A nanobody against an ABM domain-containing protein from Bacillales

Target: MIIIHAYLVVDPKHREEFLTLSKSIVEGSQAEEGNITYRLFEESDQPNSFVIVERWKDQAAVDFHNQTAHFLNFVGQVPALVLEPVNAEVYEVVDN

Starting nanobody, numbered sequentially along the chain: EVQLVESGGGLVQAGGSLRLSCVASGIDIEGEYLAWYRQPPGNERDWVATIKGGKTKDADSVKGRFTVSRDNAKNTLYLQMNSLEPEDTATYYCWDQSNWIWGQGTLVTVSS

Here is the predicted structure of the unmutated complex.
Amino acid sequence: MIIIHAYLVVDPKHREEFLTLSKSIVEGSQAEEGNITYRLFEESDQPNSFVIVERWKDQAAVDFHNQTAHFLNFVGQVPALVLEPVNAEVYEVVDN
Amino acid sequence: EVQLVESGGGLVQAGGSLRLSCVASGIDIEGEYLAWYRQPPGNERDWVATIKGGKTKDADSVKGRFTVSRDNAKNTLYLQMNSLEPEDTATYYCWDQSNWIWGQGTLVTVSS
């Protein structure tokens, strides 16, 4: 299982655009066969600080996700919406 | 600022070989999750090969023909492409998972 935490610090001027754009990637990602979970969270006391918490079956699922239209569209547009570069942390978890 | 710059694309005859380079700046590539993708003309972007933590994986369509590697001293990711086929014609992109950054791509054209 692969866990990804993608941190995004959204420019307040672009909050609504970001939230609209994020619906496409959340819905598209949840529909992928290799996806276990895909959820967007906001930090309770830090408006516009977001994390996407992702769980994928394996590395192949992540490699496929990165070529999907919803991922490419999101990644192509998000740099204009954030105050700093996206930071994605990737963890491999070994299950029984 | 993280940047990825691909090079080494060009026109090659079927059966030939090319080596693509992706020079990274603003990041140390050692241990990074890096990948090659390709986008054939008029088609969707497809995964080619991934390197992470000393492990590599390749798409079935390129297995045995393409090799992903990195040179940490040059901060460069490579894709060695052998036994090229016309179906390998595409723009090839370098990807960094941690920063969500694509390179601008390098075009490979394989002629029959």
């Amino acid at each position: 299982m692969i866990i990804i935490h993608a941190y995004l610090v959204v420019d307040p001027k672009h909050r609504e655009e970001f939230l609209t754009l994020s619906k496409s990637i959340v819905e598209g990602s949840q529909a992928e066969e290799g996806n276990i979970t895909y959820r967007l969270f906001e930090e309770s006391d830090q408006p516009n600080s977001f994390v996407i918490v992702e769980r994928w079956k394996d590395q192949a699922a992540v490699d496929f996700h990165n070529q999907t239209a919803h991922f490419l569209n999101f990644v192509g547009q998000v740099p204009a919406l954030v105050l700093e570069p996206v930071n994605a942390e990737v963890y491999e978890v070994v299950d029984n | 600022e993280v940047q990825l710059v691909e090079s080494g694309g060009g026109l090659v005859q079927a059966g030939g070989s090319l080596r693509l380079s992706c020079v990274a700046s603003g990041i140390d590539i050692e241990g990074e999750y890096l990948a090659w993708y390709r986008q054939p003309p008029g088609n969707e972007r497809d995964w080619v090969a991934t390197i992470k933590g000393g492990k590599t994986k390749d798409a079935d369509s390129v297995k045995g023909r393409f090799t992903v590697s990195r040179d940490n001293a040059k901060n460069t990711l490579y894709l060695q492409m052998n036994s090229l086929e016309p179906e390998d014609t595409a723009t090839y992109y370098c990807w960094d998972q941690s920063n969500w950054i694509w390179g601008q791509g390098t075009l490979v054209t394989v002629s029959s």

Every structure here is a computed model, and every binding outcome is a prediction drawn from it rather than a measurement.

Step 1. Changing serine 98 to alanine, in the binder's CDR3, brings no predicted departure from the running best, which is the starting design. Ser98 makes a backbone-to-backbone hydrogen bond with Ala88 on a target strand. Alanine keeps that bond, so the hydroxyl seems dispensable. Ser98 stays.

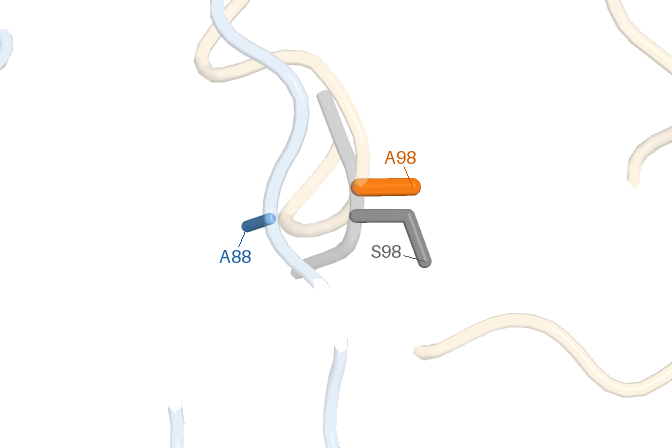
Serine 98 to alanine beside target Ala88, with the old side chain gray, the new one orange and the target blue. In every panel, a dashed line is a polar contact in that particular model; the text goes by what most predictions agree on, which may be fewer bonds.

Step 2. With tyrosine 33 to proline in CDR1, the predicted interaction is badly undermined. Tyr33 hydrogen-bonds to Asp63 on a target helix, whereas the proline variant cannot be placed reliably on the target. Proline removes both the ring and its hydroxyl, and may also strain the backbone. We keep Tyr33.

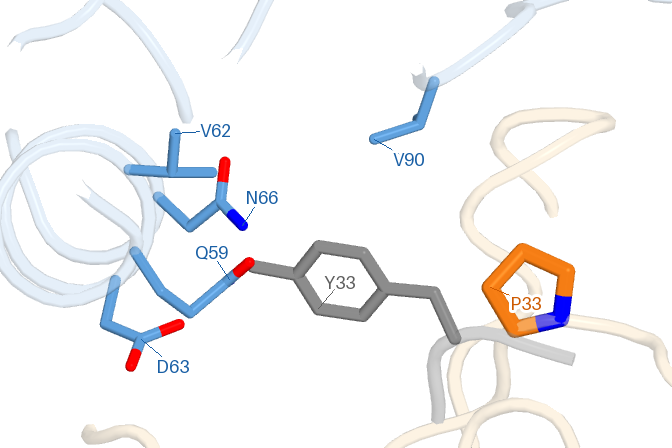
Tyrosine 33 to proline, with target Gln59, Val62, Asp63, Asn66 and Val90.

Step 3. The short version for lysine 55 to methionine, in CDR2: likely no change in binding. Lys55 has no consistent partner, while methionine packs against the target's Gln67 in a shifted pose. Binder Tyr33 trades Asp63 for Asn66, and binder Tyr37 bonds to the backbone of Leu72. However, the Ser98 bond to Ala88 goes, as does the contact of binder Trp100 with Ala6. Gains and losses apparently cancel, and Lys55 stays.

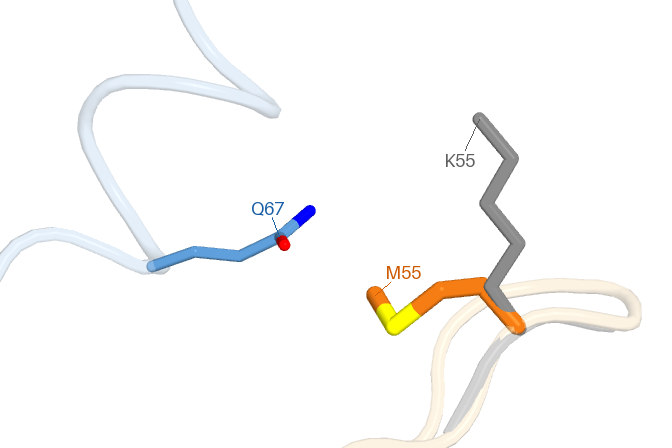
Lysine 55 to methionine near target Gln67, with the old binder laid onto the new pose.

Step 4. If threonine 50 to serine goes ahead in CDR2, the running best is expected to be matched as a binder. Neither side chain holds a persistent contact with the target, so there seems little to lose by removing a methyl group. The change is not kept.

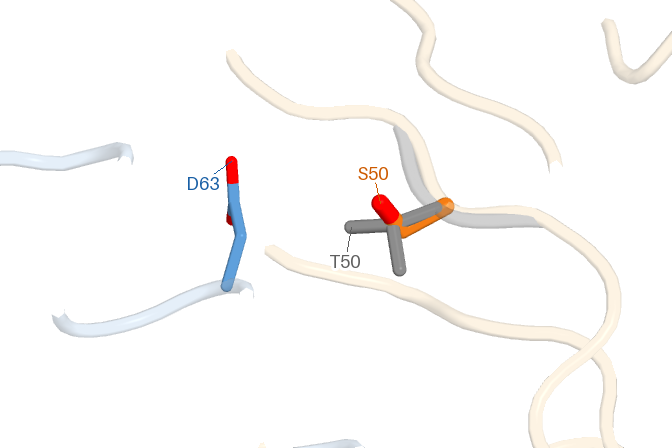
Threonine 50 to serine near target Asp63, with the old binder laid onto the new pose.

Step 5. Incorporating threonine 50 to asparagine leaves predicted affinity about where it is. The longer amide just brushes the target's Asp63, while the binder's framework residue Trp102 loses its packing against Leu72. In this design the position appears to tolerate small polar residues without rewarding any of them. Thr50 remains.

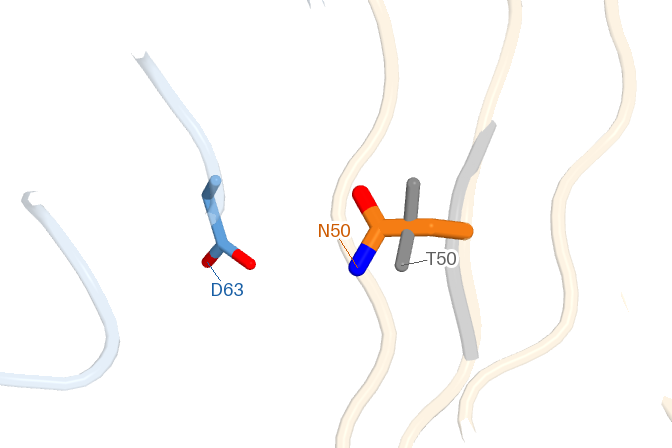
Threonine 50 to asparagine near target Asp63, with the old binder laid onto the new pose.

Step 6. If we introduce serine 98 to aspartate, we see much looser predicted binding. The backbone bond to the target's Ala88 survives, so the contacts do not explain the drop. One possibility is that a carboxylate is unwelcome near the target's Glu89, on the same strand. We stay with serine.

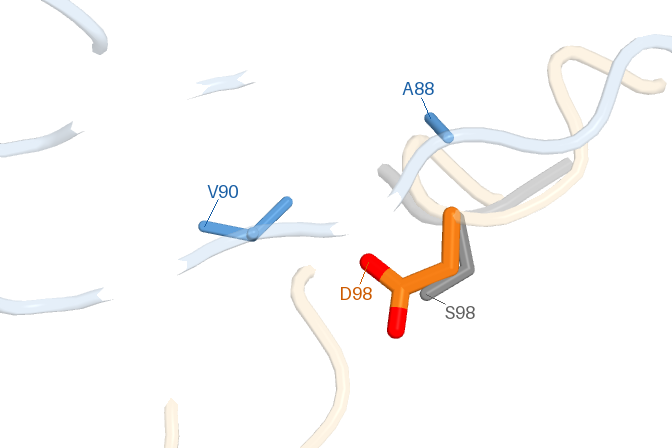
Serine 98 to aspartate, with target Ala88 and Val90.

Step 7. For glutamine 97 to lysine in CDR3, the affinity prediction is a steep decline from the running best. Gln97 only grazes the target's Ile4, Val62, Asn66, Ala88 and Val90, yet with lysine no dependable pose emerges. These surroundings are largely nonpolar and probably suit a long, charged side chain poorly. The change is dropped.

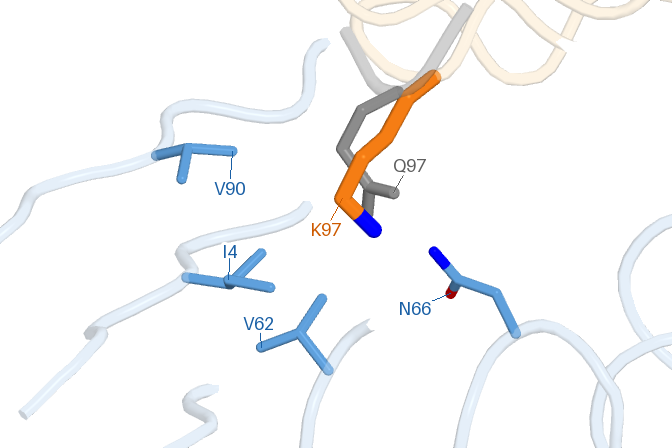
Glutamine 97 to lysine, with target Ile4, Val62, Asn66 and Val90.

Step 8. With glutamine 97 to serine, the modelled strength of the interaction is essentially undisturbed. Serine replaces those glancing contacts with a hydrogen bond to the target's Asn66, and the pose shifts. Binder Tyr33 leaves Asp63 for Asn66 and Gln67, while the Ser98 bond to Ala88 and the Trp100 contact with Ala6 disappear. A small neutral residue evidently fits, but without net gain, so Gln97 stays.

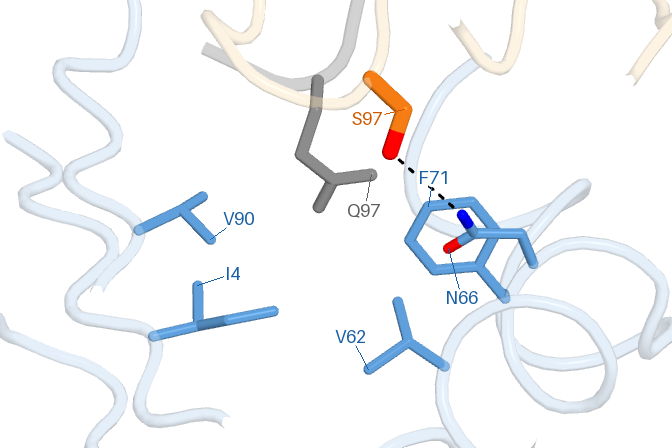
Glutamine 97 to serine, with target Ile4, Val62, Asn66, Phe71 and Val90.

Step 9. The short version for tyrosine 33 to lysine: likely far worse binding. Lysine could in principle pair with the target's Asp63, the tyrosine's hydrogen-bond partner, but the model finds no convincing way to seat the binder. A complementary charge seems no substitute for the aromatic ring. Tyr33 is retained.

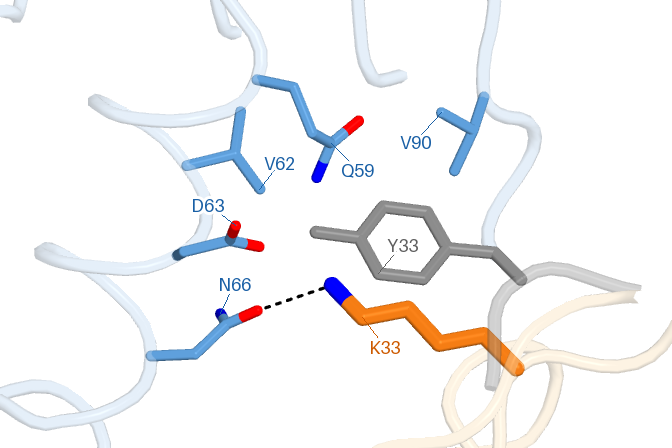
Tyrosine 33 to lysine, with target Gln59, Val62, Asp63, Asn66 and Val90.

Step 10. If serine 98 to arginine goes ahead, the running best is predicted to be outperformed. The backbone bond to the target's Ala88 persists, and the neighbouring binder residue Asn99 now packs against Pro85 and bonds to the backbone of Val86. Positive charge near the target's Glu89 may help, which would fit the neutral result for alanine and the poor one for aspartate, although no salt bridge appears. Arg98 is carried forward.

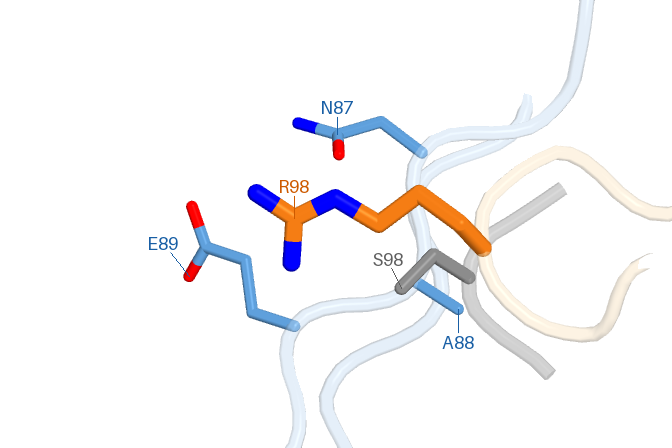
Serine 98 to arginine, with target Asn87, Ala88 and Glu89.

Step 11. Incorporating tryptophan 100 to phenylalanine in CDR3 sharply reduces predicted affinity. Trp100 packs against the target's Ala6, Phe74, Val75 and Val86, a hydrophobic site between helix and sheet. With phenylalanine the binder has no well-defined placement, presumably because the smaller ring cannot fill that space. Trp100 stays.

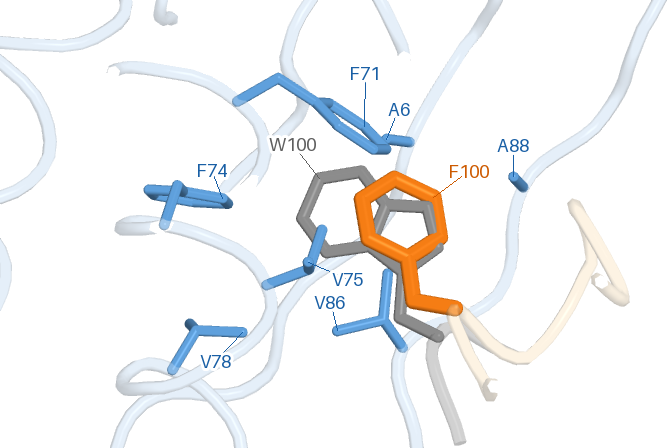
Tryptophan 100 to phenylalanine, with target Ala6, Phe71, Phe74, Val75, Val78, Val86 and Ala88.

Step 12. If we introduce tyrosine 33 to asparagine, the model gives much looser binding. In the running best, Tyr33 hydrogen-bonds to the target's Asp63 and Asn66, while asparagine merely skims Val90. In the binder's framework, Tyr37 gives up Leu72 and rearranges around Asp63 and Asn66, and Trp47 loses Gln67. Taken with proline and lysine, this suggests that the site needs tyrosine's combination of bulk, reach and hydroxyl. We keep it.

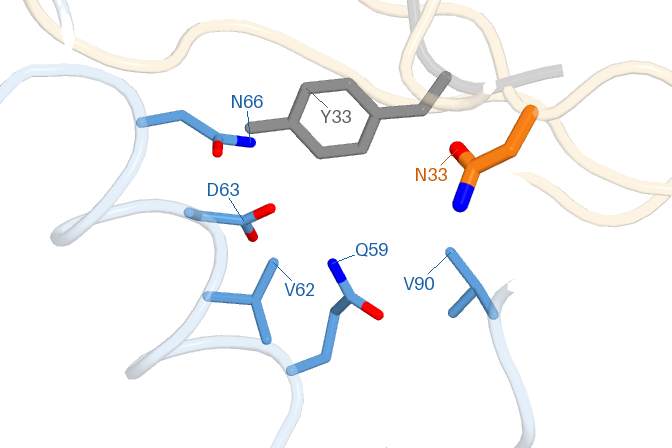
Tyrosine 33 to asparagine, with target Gln59, Val62, Asp63, Asn66 and Val90.

Step 13. For lysine 57 to tyrosine in CDR2, the affinity prediction is an improvement over the running best. Lys57 packs against the target's Asp63 and forms a salt bridge with it, whereas tyrosine lies against Gln59. Binder Tyr33 also gains a hydrogen bond to Gln59 and packing against Gln59 and Val62. In exchange, Tyr37 loses Leu72 and the Asn66 backbone, and Trp47 loses Gln67. Aromatic packing at this end of the helix appears to outweigh the salt bridge. Tyr57 joins Arg98 in the running best.

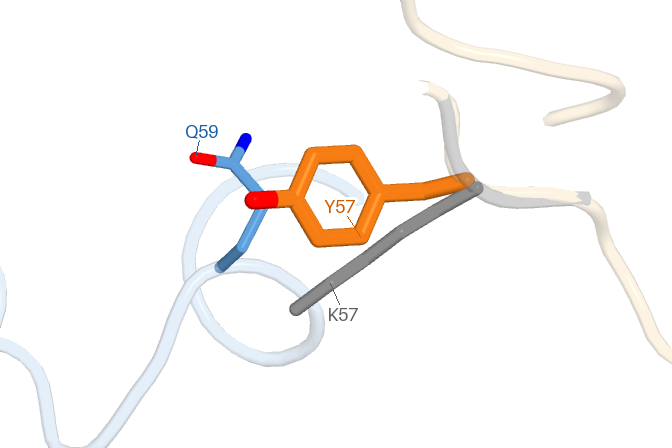
Lysine 57 to tyrosine beside target Gln59, with the old binder laid onto the new pose.

Step 14. With asparagine 99 to serine in CDR3, the predicted interaction is greatly weakened. Asn99 by now has only a marginal contact with the target's Val86, and serine makes a backbone-to-backbone bond there. But binder Tyr33 loses its hold on Gln59 and Val62, while Tyr37 and Trp47 regain the contacts they gave up in step 13. The local bond probably costs the better overall arrangement, so Asn99 stays.

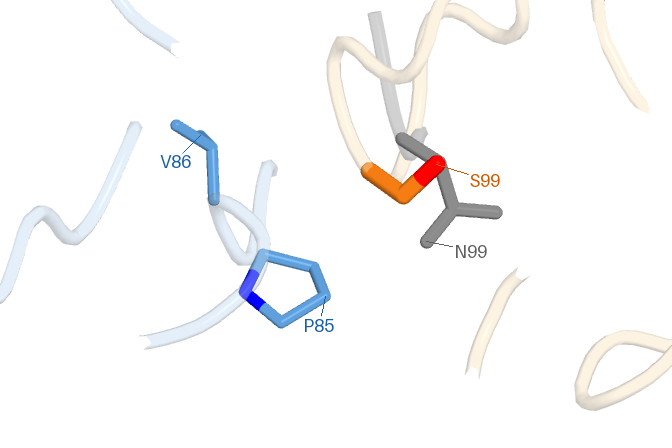
Asparagine 99 to serine, with target Pro85 and Val86.

Step 15. The short version for arginine 98 to tryptophan: likely far worse binding. In the running best, Arg98 hydrogen-bonds to the target's Asn87 as well as pairing with the Ala88 backbone. Tryptophan exchanges these for packing against Val90. Over in CDR2, Lys52 and Lys55 lose their salt bridges with the target's Glu92, and Lys52 its bond to Gln59. The bulky ring seems to disturb polar contacts along the strand, and Arg98 is retained.

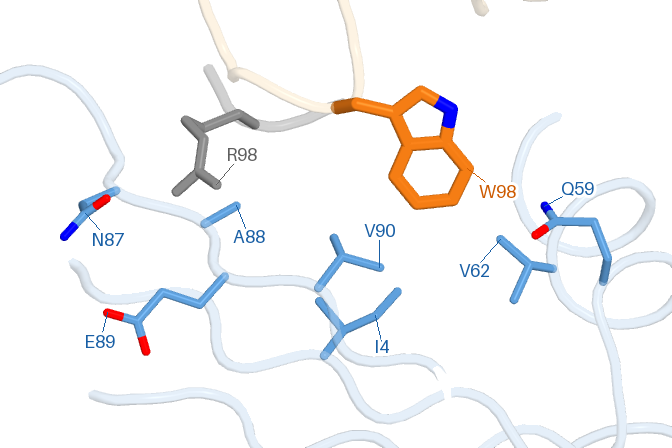
Arginine 98 to tryptophan, with target Ile4, Gln59, Val62, Asn87, Ala88, Glu89 and Val90.

Step 16. If lysine 52 to arginine goes ahead in CDR2, we expect the running best to be outperformed. Arginine preserves the lysine's hydrogen bond to the target's Gln59 and its salt bridge with Glu92, and adds packing against Glu92. The broad guanidinium group plausibly spans these partners better than a compact amine does. Arg52 is carried forward.

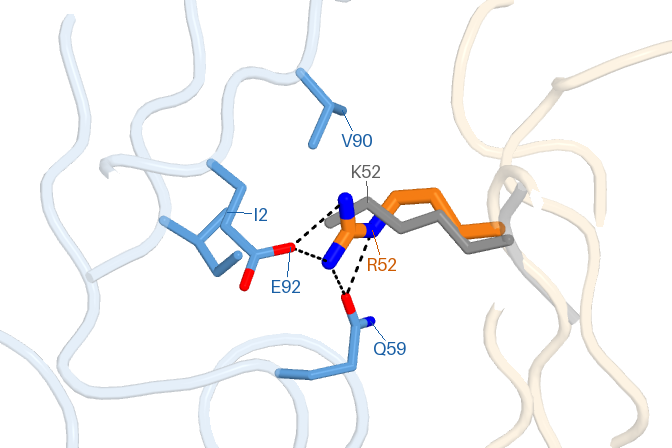
Lysine 52 to arginine, with target Ile2, Gln59, Val90 and Glu92.

Step 17. Incorporating tryptophan 95 to glutamine in CDR3 greatly reduces predicted affinity. Trp95 rests against Phe71 and Val75 on a target helix, and with glutamine the model cannot settle on a complex. A flexible polar side chain is presumably poor cover for this hydrophobic surface. Trp95 stays.

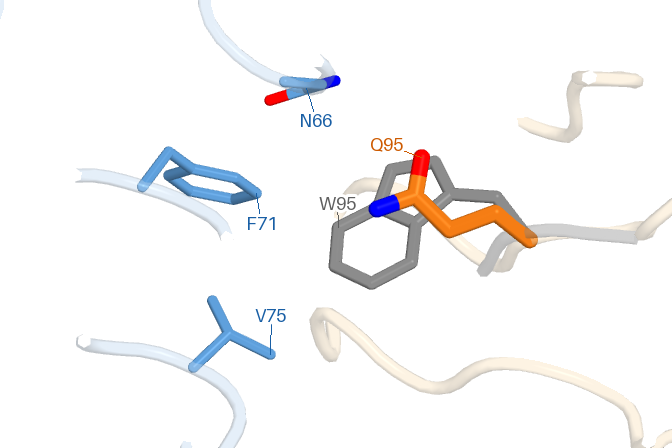
Tryptophan 95 to glutamine near target Asn66, Phe71 and Val75, with the variant laid onto the earlier design's pose.

The best design overall combines serine 98 to arginine, lysine 57 to tyrosine and lysine 52 to arginine. It is predicted to bind far better than the start, with a confidently modelled interface.

Final nanobody: EVQLVESGGGLVQAGGSLRLSCVASGIDIEGEYLAWYRQPPGNERDWVATIRGGKTYDADSVKGRFTVSRDNAKNTLYLQMNSLEPEDTATYYCWDQRNWIWGQGTLVTVSS

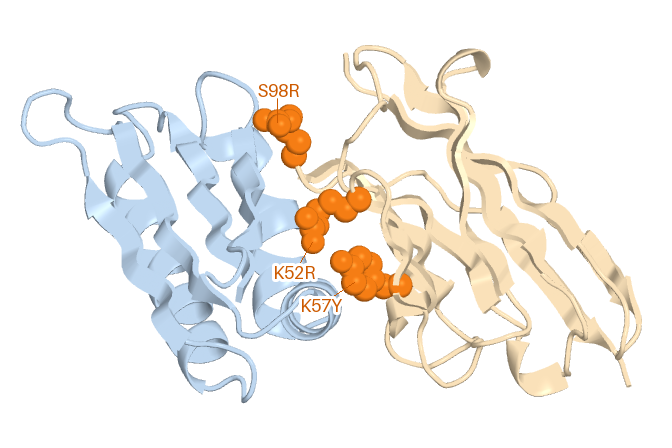
The whole final complex, with the target pale blue, the binder pale orange and the side chains that differ from the start as orange spheres.

Against this target, the predictions favor large aromatic side chains on the hydrophobic surface. Binder Trp100 fills the site formed by Ala6, Phe71, Phe74, Val75, Val86 and Ala88, Trp95 covers Phe71 and Val75, and Trp102 rests on Leu72. Along the target helix from Gln59 to Gln67, they favor rings that can both pack and hydrogen-bond. Binder Tyr33 is central here, with Tyr57 stacked against Gln59 and support from Tyr37 and Trp47. Binder Thr50 and Gln97 add hydrogen bonds to Asp63 and Asn66 in the final model, though both positions accept serine earlier on.

Along the target strand from Asn87 to Glu92, the predictions favor backbone pairing and positive charge: binder Arg98 at Asn87 and Ala88, and Arg52 and Lys55 at Glu92. In the binder, they argue against shrinking Trp95 or Trp100, replacing Tyr33 with a nonaromatic residue, or placing lysine at 97, aspartate or tryptophan at 98, or serine at 99. A new local contact is best judged by what happens across the rest of the interface.